# Nanobody replacements at the PemK interface

An isoleucine on a strand of the Corynebacterium growth inhibitor PemK offers a binder two things at once: a backbone available for hydrogen bonding and a nonpolar side chain to rest against. The binder here is a nanobody (VHH) that approaches this strand and the loops around it. All structures and binding effects described below are computed, and none is measured.

Target sequence: MPRNIYYAPDMDGNAEPGEVVWVTMPSHPPRQRSMLVVGRERNEVLGLLISPESEHANDERWLGIGAGEWHESGKPCWVRLDKTLIVPESDLHRSGTIIPPRRFERVANRLRDRFDWG

Starting nanobody: EVQLLESGGGEVQPGGSLRLSCAASGFTVSSYLMSWYRQAPGKQREWVSVITSSGITLYAESVKGRFTISRDNAKNTLYLQMSSLRAEDTAVYYCAKLVLFTFPPDPEDVDYWGQGTLVTVKP

Predicted complex (target, then binder):
């Protein structure tokens, strides 16, 4: 699967890279999680989990994205770089939240530099 | 009610081929991510392959070039064509319906499991 990353949020119908969306994880019990959209292929959306756990600050698998509307907590958050979710677009919950382009580029550059993204 | 019924397992000689089938009911196979997992005796269940709703396929490194996942939307059935079988492919193979797929793979992503079909590759 190609893993090319580019910033292209679009408020018109489809989740695009740069948008933050919510998904229901099939954990027990099921949990809503936010994720940063980083790509798409056809009707599948590629995303990275967002977490407010401060322990991630010392973990190279995570990258800080600061506080914003991408988590209910309002706390500073991190995106997980080493685990990619593939989710059908029909299963996403969207609120129109978009990460600022400079923060997105920090994520994109880290993925290219350390995780073989294009 | 979601049901996944695997078939096509059996005994085979090394280098042989088998095709596994998974007949699905209660949902449309082409609308979801569908996957094959396997579990060898005494080992953790491991991911084998996934096909996305749009038809993108991914494979575990250990089976690339030997296994092919596919589906028949008219029959609502998922397939795994296995060739060049080896002793280490001996396992119970499970069909899985996914809500989402995590890479690297995580069995916790599975929404529903089938009951499994045994594949034995003779020494």
């Amino acid at each position: 699967m190609p893993r090319n990353i580019y910033y292209a949020p679009d408020m018109d119908g489809n989740a695009e890279p740069g948008e933050v969306v919510w998904v229901t994880m099939p954990s027990h019990p099921p949990r809503q999680r936010s994720m940063l959209v980083v790509g798409r292929e056809r009707n599948e959306v590629l995303g990275l989990l967002i977490s407010p756990e401060s322990e991630h600050a010392n973990d190279e698998r995570w990258l800080g994205i600061g506080a914003g509307e991408w988590h209910e907590s309002g706390k500073p958050c991190w995106v997980r770089l080493d685990k990619t979710l593939i989710v059908p677009e029909s299963d996403l919950h969207r609120s129109g939240t978009i990460i600022p382009p400079r923060r997105f580029e920090r994520v994109a550059n880290r993925l290219r530099d350390r995780f073989d993204w294009g | 009610e979601v049901q996944l019924l695997e078939s096509g397992g059996g005994e085979v000689q090394p280098g042989g081929s088998l095709r596994l089938s998974c007949a699905a009911s209660g949902f449309t196979v082409s609308s979801y991510l569908m996957s094959w997992y396997r579990q060898a005796p005494g080992k953790q269940r491991e991911w084998v392959s996934v096909i996305t709703s749009s038809g993108i396929t991914l494979y575990a490194e250990s089976v690339k070039g030997r296994f092919t996942i596919s589906r028949d939307n008219a029959k609502n059935t998922l397939y795994l064509q296995m060739s060049s079988l080896r002793a280490e492919d001996t396992a119970v193979y499970y069909c899985a319906k996914l809500v989402l797929f995590t890479f690297p793979p995580d069995p916790e992503d599975v929404d529903y499991w089938g009951q499994g079909t045994l594949v034995t590759v003779k020494p």

Numbering is sequential along each chain rather than by an antibody scheme. In the starting model, CDR3 residues F101 and F103 pair their backbones with target I86, the isoleucine above, and T84, while binder D106 forms a salt bridge with target K83. CDR2 gathers around target R42 and E44, and L33 of CDR1 leans on target P88.

Each variant is made from the template, the best design up to that point, and is compared with it. The starting nanobody is the first template.

## 1. L100->S

The CDR3 replacement L100->S is predicted to be deleterious. In the template, the leucine nestles among target M25, P26, L85 and V87, all nonpolar. The variant has no reliable modelled pose, but serine is probably too short and too polar to cover this patch. The template keeps L100.

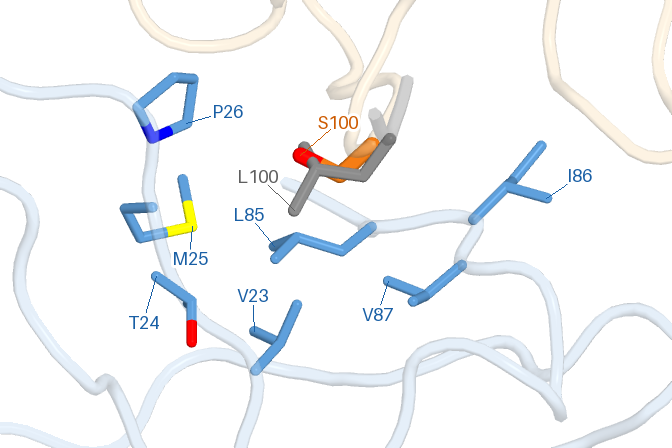
L100->S near target M25, P26, L85 and V87, with the old side chain in gray, the new one in orange and target residues in blue. Here and below, any dashes link polar atoms that lie close in one sampled model; the description keeps to bonds found in a majority of the models.

## 2. T102->N and E108->D

Together, T102->N and E108->D in CDR3 are predicted to be deleterious. Binder T102 rests against target K83, while E108 only grazes target P26. Asparagine lacks threonine's methyl group and its preference for an extended backbone, and aspartate shortens the acidic side chain. With no dependable pose for the variant, the cost cannot be traced to either replacement, and neither is kept.

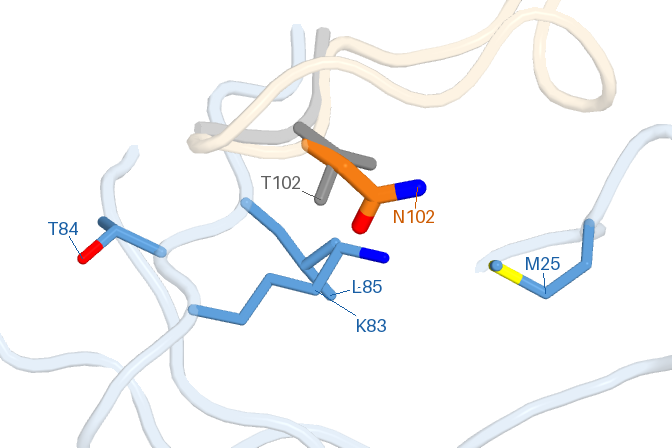
T102->N beside target M25, K83, T84 and L85.

## 3. S54->R and L58->I

The CDR2 pair S54->R and L58->I is predicted to be deleterious. Binder S54 sits close against target R42, hydrogen bonding to target R42 and E44 through backbone atoms and to E44 through its hydroxyl. Binder L58 merely brushes target M1 and I86. The new contacts are uncertain, though a long, positive arginine could crowd the site and repel R42. The isoleucine may also contribute.

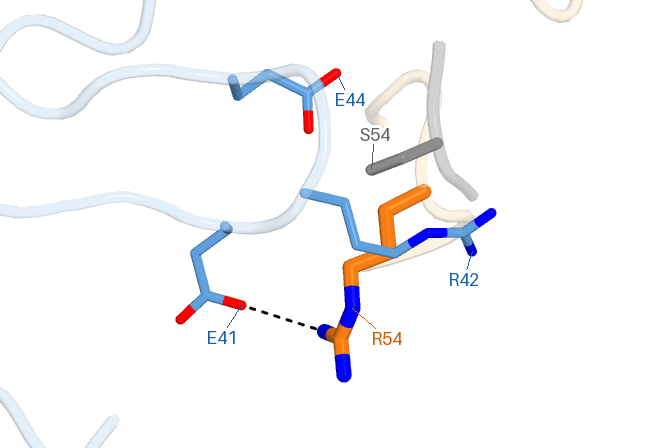
S54->R with target E41, R42 and E44.

## 4. S54->E and E108->I

Combining S54->E with E108->I is predicted to be deleterious. Glutamate removes the hydroxyl that bonds to target E44 and brings negative charge near both that residue and target E41. Repulsion is a plausible cause, since binder E108 has little target contact to lose. However, the variant cannot be placed with confidence, and the two effects are not separated.

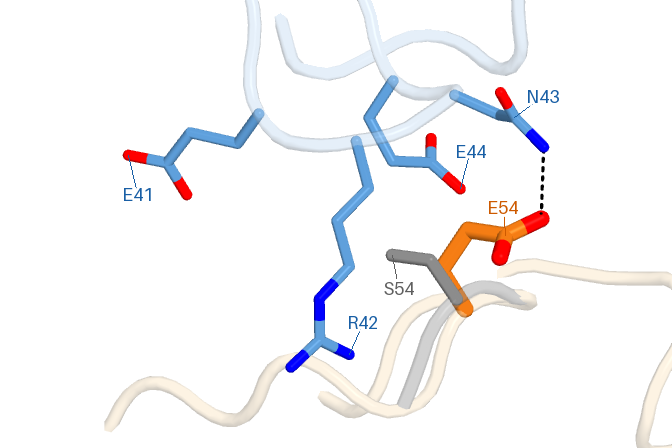
S54->E next to target E41, R42, N43 and E44.

## 5. L58->E and F103->Y

The variant carrying L58->E and F103->Y is predicted to be deleterious. Binder F103 holds target T84 through a backbone hydrogen bond, which tyrosine could also make, and L58 lies at the fringe of target M1 and I86. Both replacements add polarity that may be costly to bury. No trustworthy pose emerges, and the template's contacts do not settle the cause.

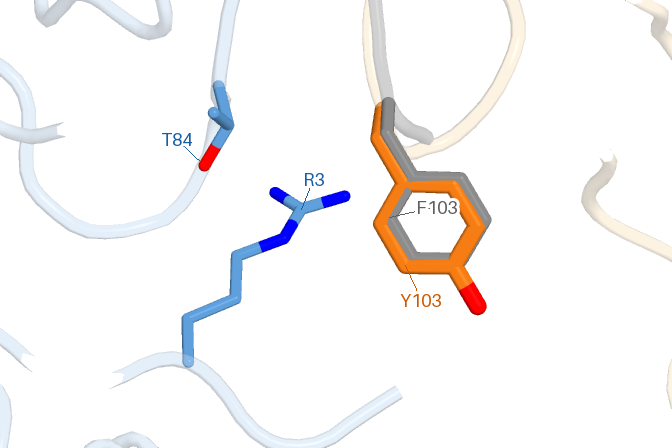
F103->Y with target R3 and T84.

## 6. T102->Q

On its own, T102->Q is predicted to be neutral. Threonine lies against target K83, and the methylene groups of glutamine might do likewise, but the variant's pose is too uncertain to tell. The outcome suggests that this position does not strictly need a branched side chain. T102 stays in the template.

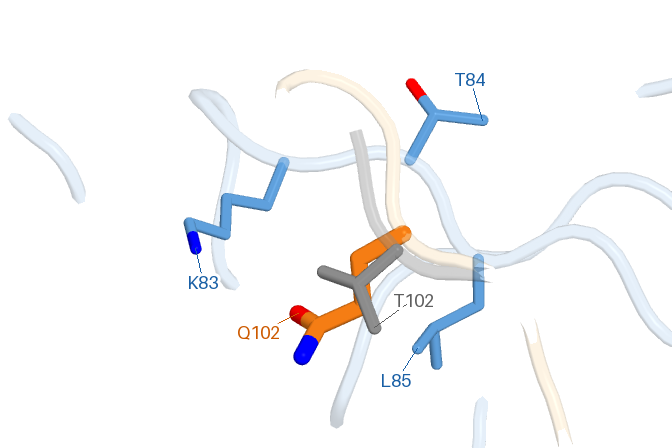
T102->Q alongside target K83, T84 and L85.

## 7. D109->N

The prediction for D109->N in CDR3 is neutral. Aspartate skims target P26, and asparagine skims both M25 and P26. Elsewhere, binder V99 gains contact with target P26 and binder T102 with target L85, to no net advantage. Removing the charge alone seems to do little beside this nonpolar patch, and the template is unchanged.

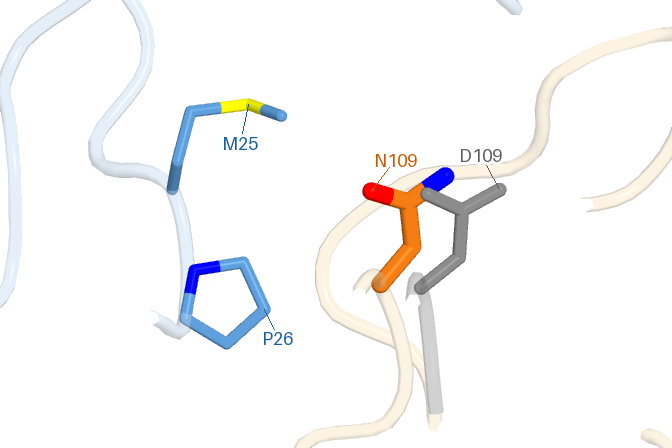
D109->N near target M25 and P26.

## 8. S54->E and F101->Y

S54->E paired with F101->Y is predicted to be deleterious. The first replacement again puts an acid where serine bonds to target E44. The second adds a hydroxyl to the ring that lies on target I86. Either could disturb a central contact, and the variant has no reliable pose to help distinguish them.

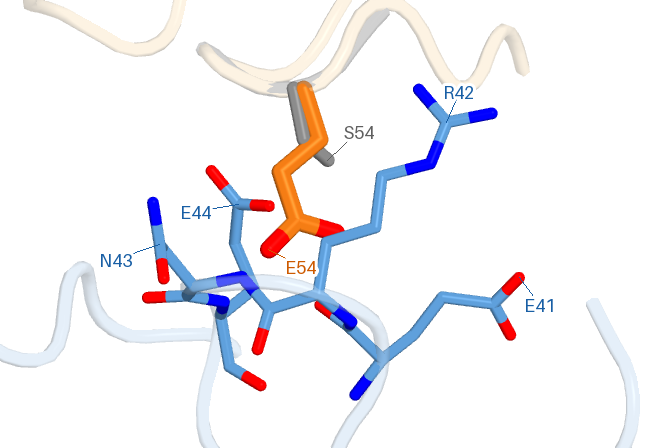
S54->E laid onto the template's pose, with target E41, R42, N43 and E44.

## 9. L33->M and D109->F

L33->M in CDR1 and D109->F in CDR3 are together predicted to be beneficial. Methionine keeps leucine's contact with target P88 and extends to I86. Phenylalanine settles against target M25 and P26, where aspartate hardly reaches. Binder V99 also gains target P26 and binder I56 gains target E44, while binder L100 and P104 draw back from target V87 and K83, respectively.

Better coverage of nonpolar surface is the likely reason, although neither replacement can be credited alone. Both enter the template.

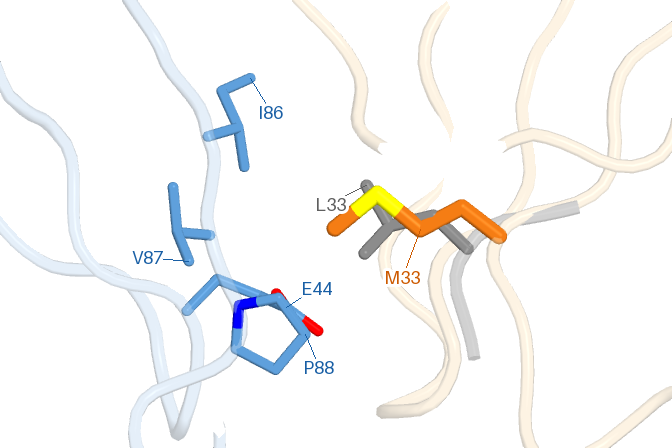
L33->M among target E44, I86, V87 and P88.

## 10. S54->Q and P104->Q

Against the new template, S54->Q with P104->Q is predicted to be strongly deleterious. Binder S54 still bonds to target R42 and E44, whereas P104 makes only glancing contact with target D82 and K83. Glutamine may be too long for the serine's niche even without a charge, and losing proline may loosen CDR3. Both ideas remain inferences, as the variant has no well-defined placement.

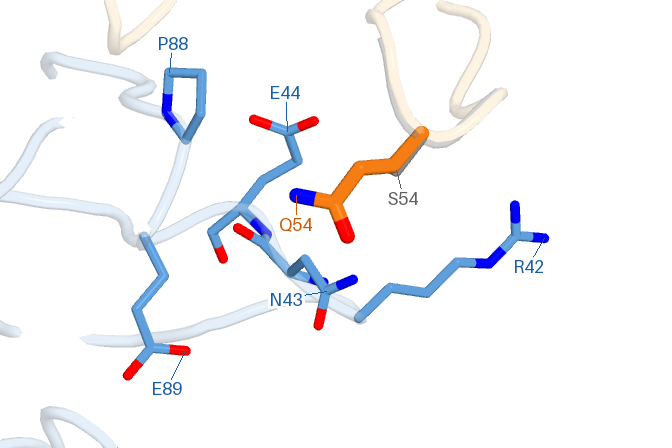
S54->Q superimposed on the template's pose, near target R42, N43, E44, P88 and E89.

## 11. F101->Y

F101->Y alone is predicted to be strongly deleterious. The template's phenylalanine meets target I86 through both backbone hydrogen bonding and side-chain packing. Tyrosine differs only by a hydroxyl, so the position apparently tolerates the added polarity or length poorly. The variant's pose is too doubtful to show which.

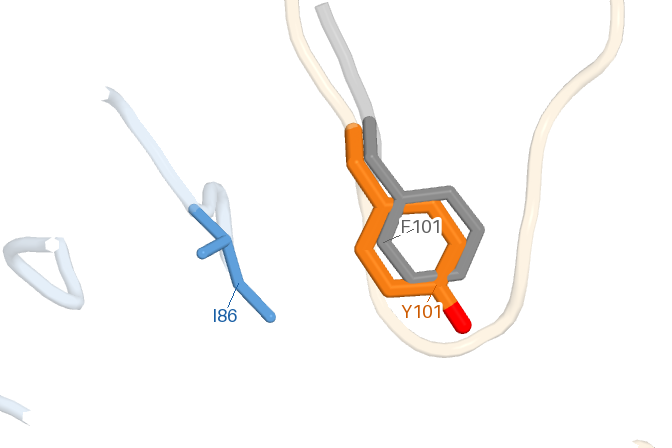
F101->Y beside target I86.

## 12. F101->I

At the same position, F101->I is predicted to be beneficial. Isoleucine preserves both the backbone pairing and the packing with target I86. Around it, binder L100 regains target V87 and binder F103 comes to rest on I86, while binder I56 loses target E44 and binder F109 loses target P26.

A compact, nonpolar, beta-branched residue suits an extended backbone and may leave its neighbours more room against the target strand. I101 is carried forward.

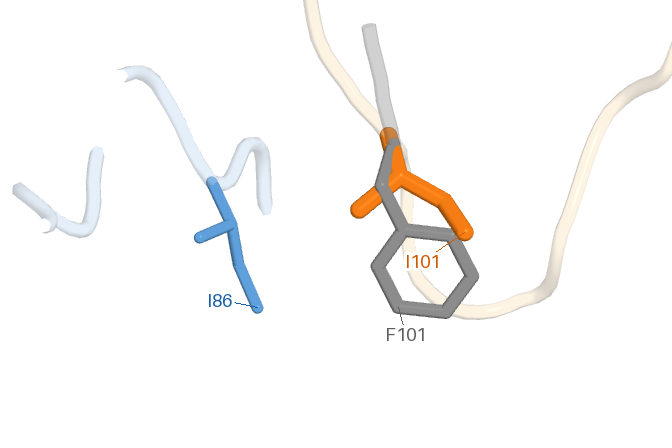
F101->I beside target I86.

## 13. I56->H and P104->N

A strongly deleterious effect is predicted for I56->H with P104->N. In the template, I56 of CDR2 lies against target M1, E41 and R42, and binder P104 remains at the margin of target D82 and K83. The more polar histidine may pack less well, though no dependable pose confirms this. Variant 10 also loses the proline and falls sharply, which suggests a role in loop shape without isolating it.

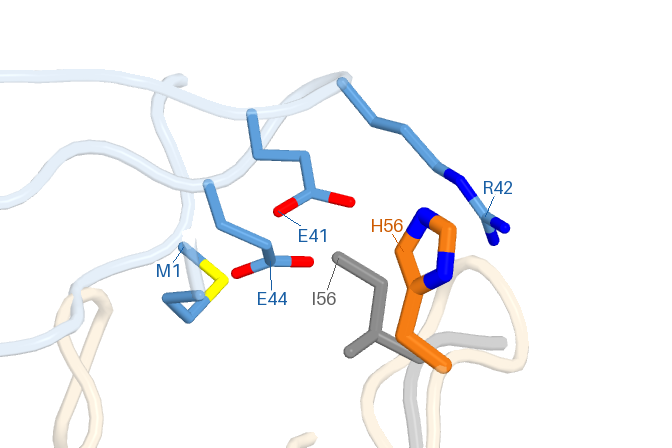
I56->H laid onto the template's pose, with target M1, E41, R42 and E44.

## 14. I56->L and D106->G

The combination of I56->L and D106->G is predicted to be deleterious. Leucine only brushes target E41, R42 and E44, in place of isoleucine's firmer packing. Glycine gives up the salt bridge to target K83 and makes no lasting contact of its own.

Binder E108 takes up a salt bridge with K83, G55 gains a backbone hydrogen bond to target R42, and F109 returns to target P26. These gains apparently fail to offset looser packing, the lost aspartate or a more flexible CDR3. Neither replacement is kept.

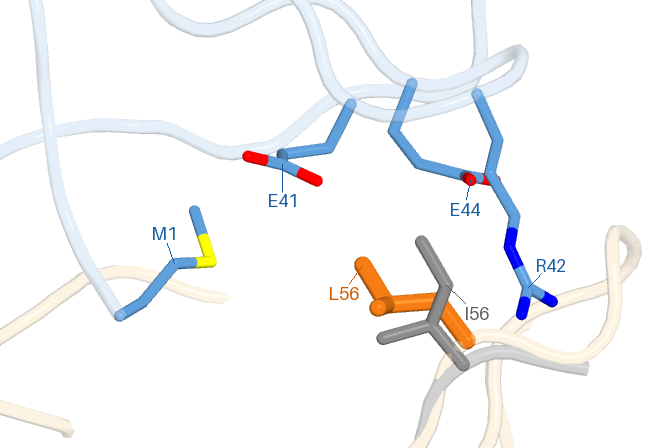
I56->L near target M1, E41, R42 and E44.

## 15. I56->W

The single replacement I56->W is predicted to be beneficial. Where isoleucine meets target M1, E41 and R42, tryptophan spreads over target E41, E44, L46 and I86. Its broad ring probably helps by reaching nonpolar strand residues beyond the range of the smaller side chain.

CDR3 adjusts as well. Binder L100 exchanges target M25 and L85 for P26, F103 gains target M1, and F109 regains target P26. W56 joins the template.

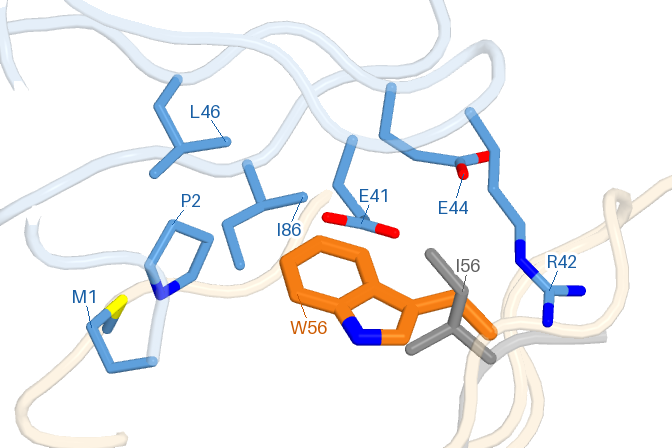
I56->W among target M1, E41, R42, E44, L46 and I86.

## 16. T102->S

T102->S is predicted to be neutral. Threonine now touches target K83 and L85, and serine, lacking the methyl group, retains only K83. Binder F109 picks up the contact with L85, which may compensate. The template keeps T102.

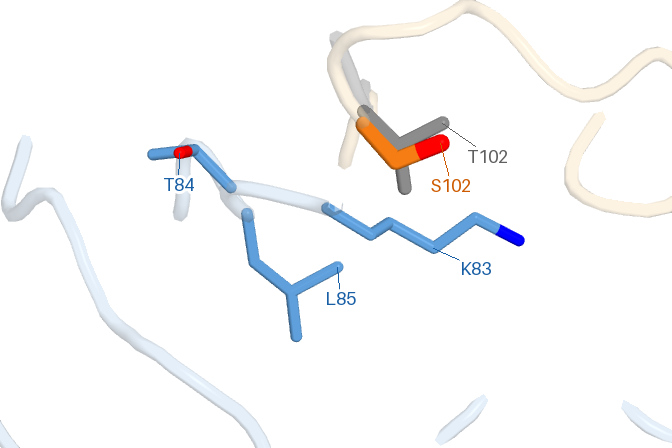
T102->S alongside target K83, T84 and L85.

## What the predictions favor

The best design overall is variant 15, which carries L33->M, I56->W, F101->I and D109->F. Together these replacements are predicted to be strongly beneficial relative to the start, and the interface is modelled with confidence.

Final nanobody: EVQLLESGGGEVQPGGSLRLSCAASGFTVSSYMMSWYRQAPGKQREWVSVITSSGWTLYAESVKGRFTISRDNAKNTLYLQMSSLRAEDTAVYYCAKLVLITFPPDPEFVDYWGQGTLVTVKP

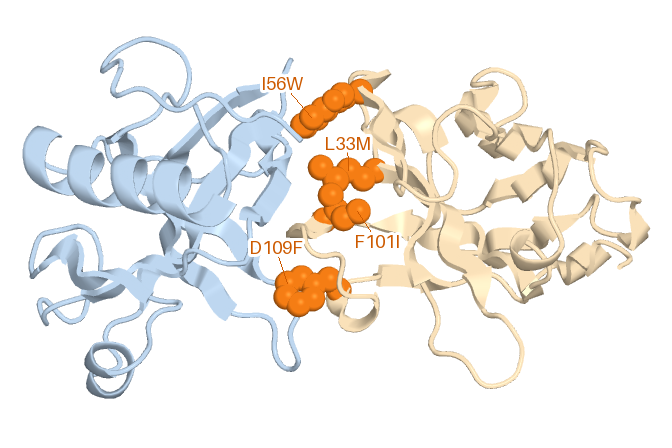
The whole final complex, with the target in pale blue, the binder in pale orange and the side chains that differ from the start as orange spheres.

The predictions favor a binder that pairs its backbone at 101 and 103 with target I86 and T84, then surrounds I86 with nonpolar side chains. The clearest preferences are a compact isoleucine at 101 and a broad tryptophan at 56, each supported by a single replacement. Methionine at 33 and phenylalanine at 109 are favored as a pair, the first covering target I86 to P88 and the second target M25 and P26. Binder L100 supplies further nonpolar bulk against target P26 and V87.

Polar contacts flank this core. Binder S54 offers a small hydrogen-bond donor to target E44, assisted by binder T52, and binder D106 offers an acid to target K83. Position 102 is more forgiving, accepting glutamine or serine with no predicted gain.

The predictions argue most directly against serine at 100 and tyrosine at 101. They also discourage long or charged residues at 54 and the loss of P104 or D106, although those replacements appear only in combination with others.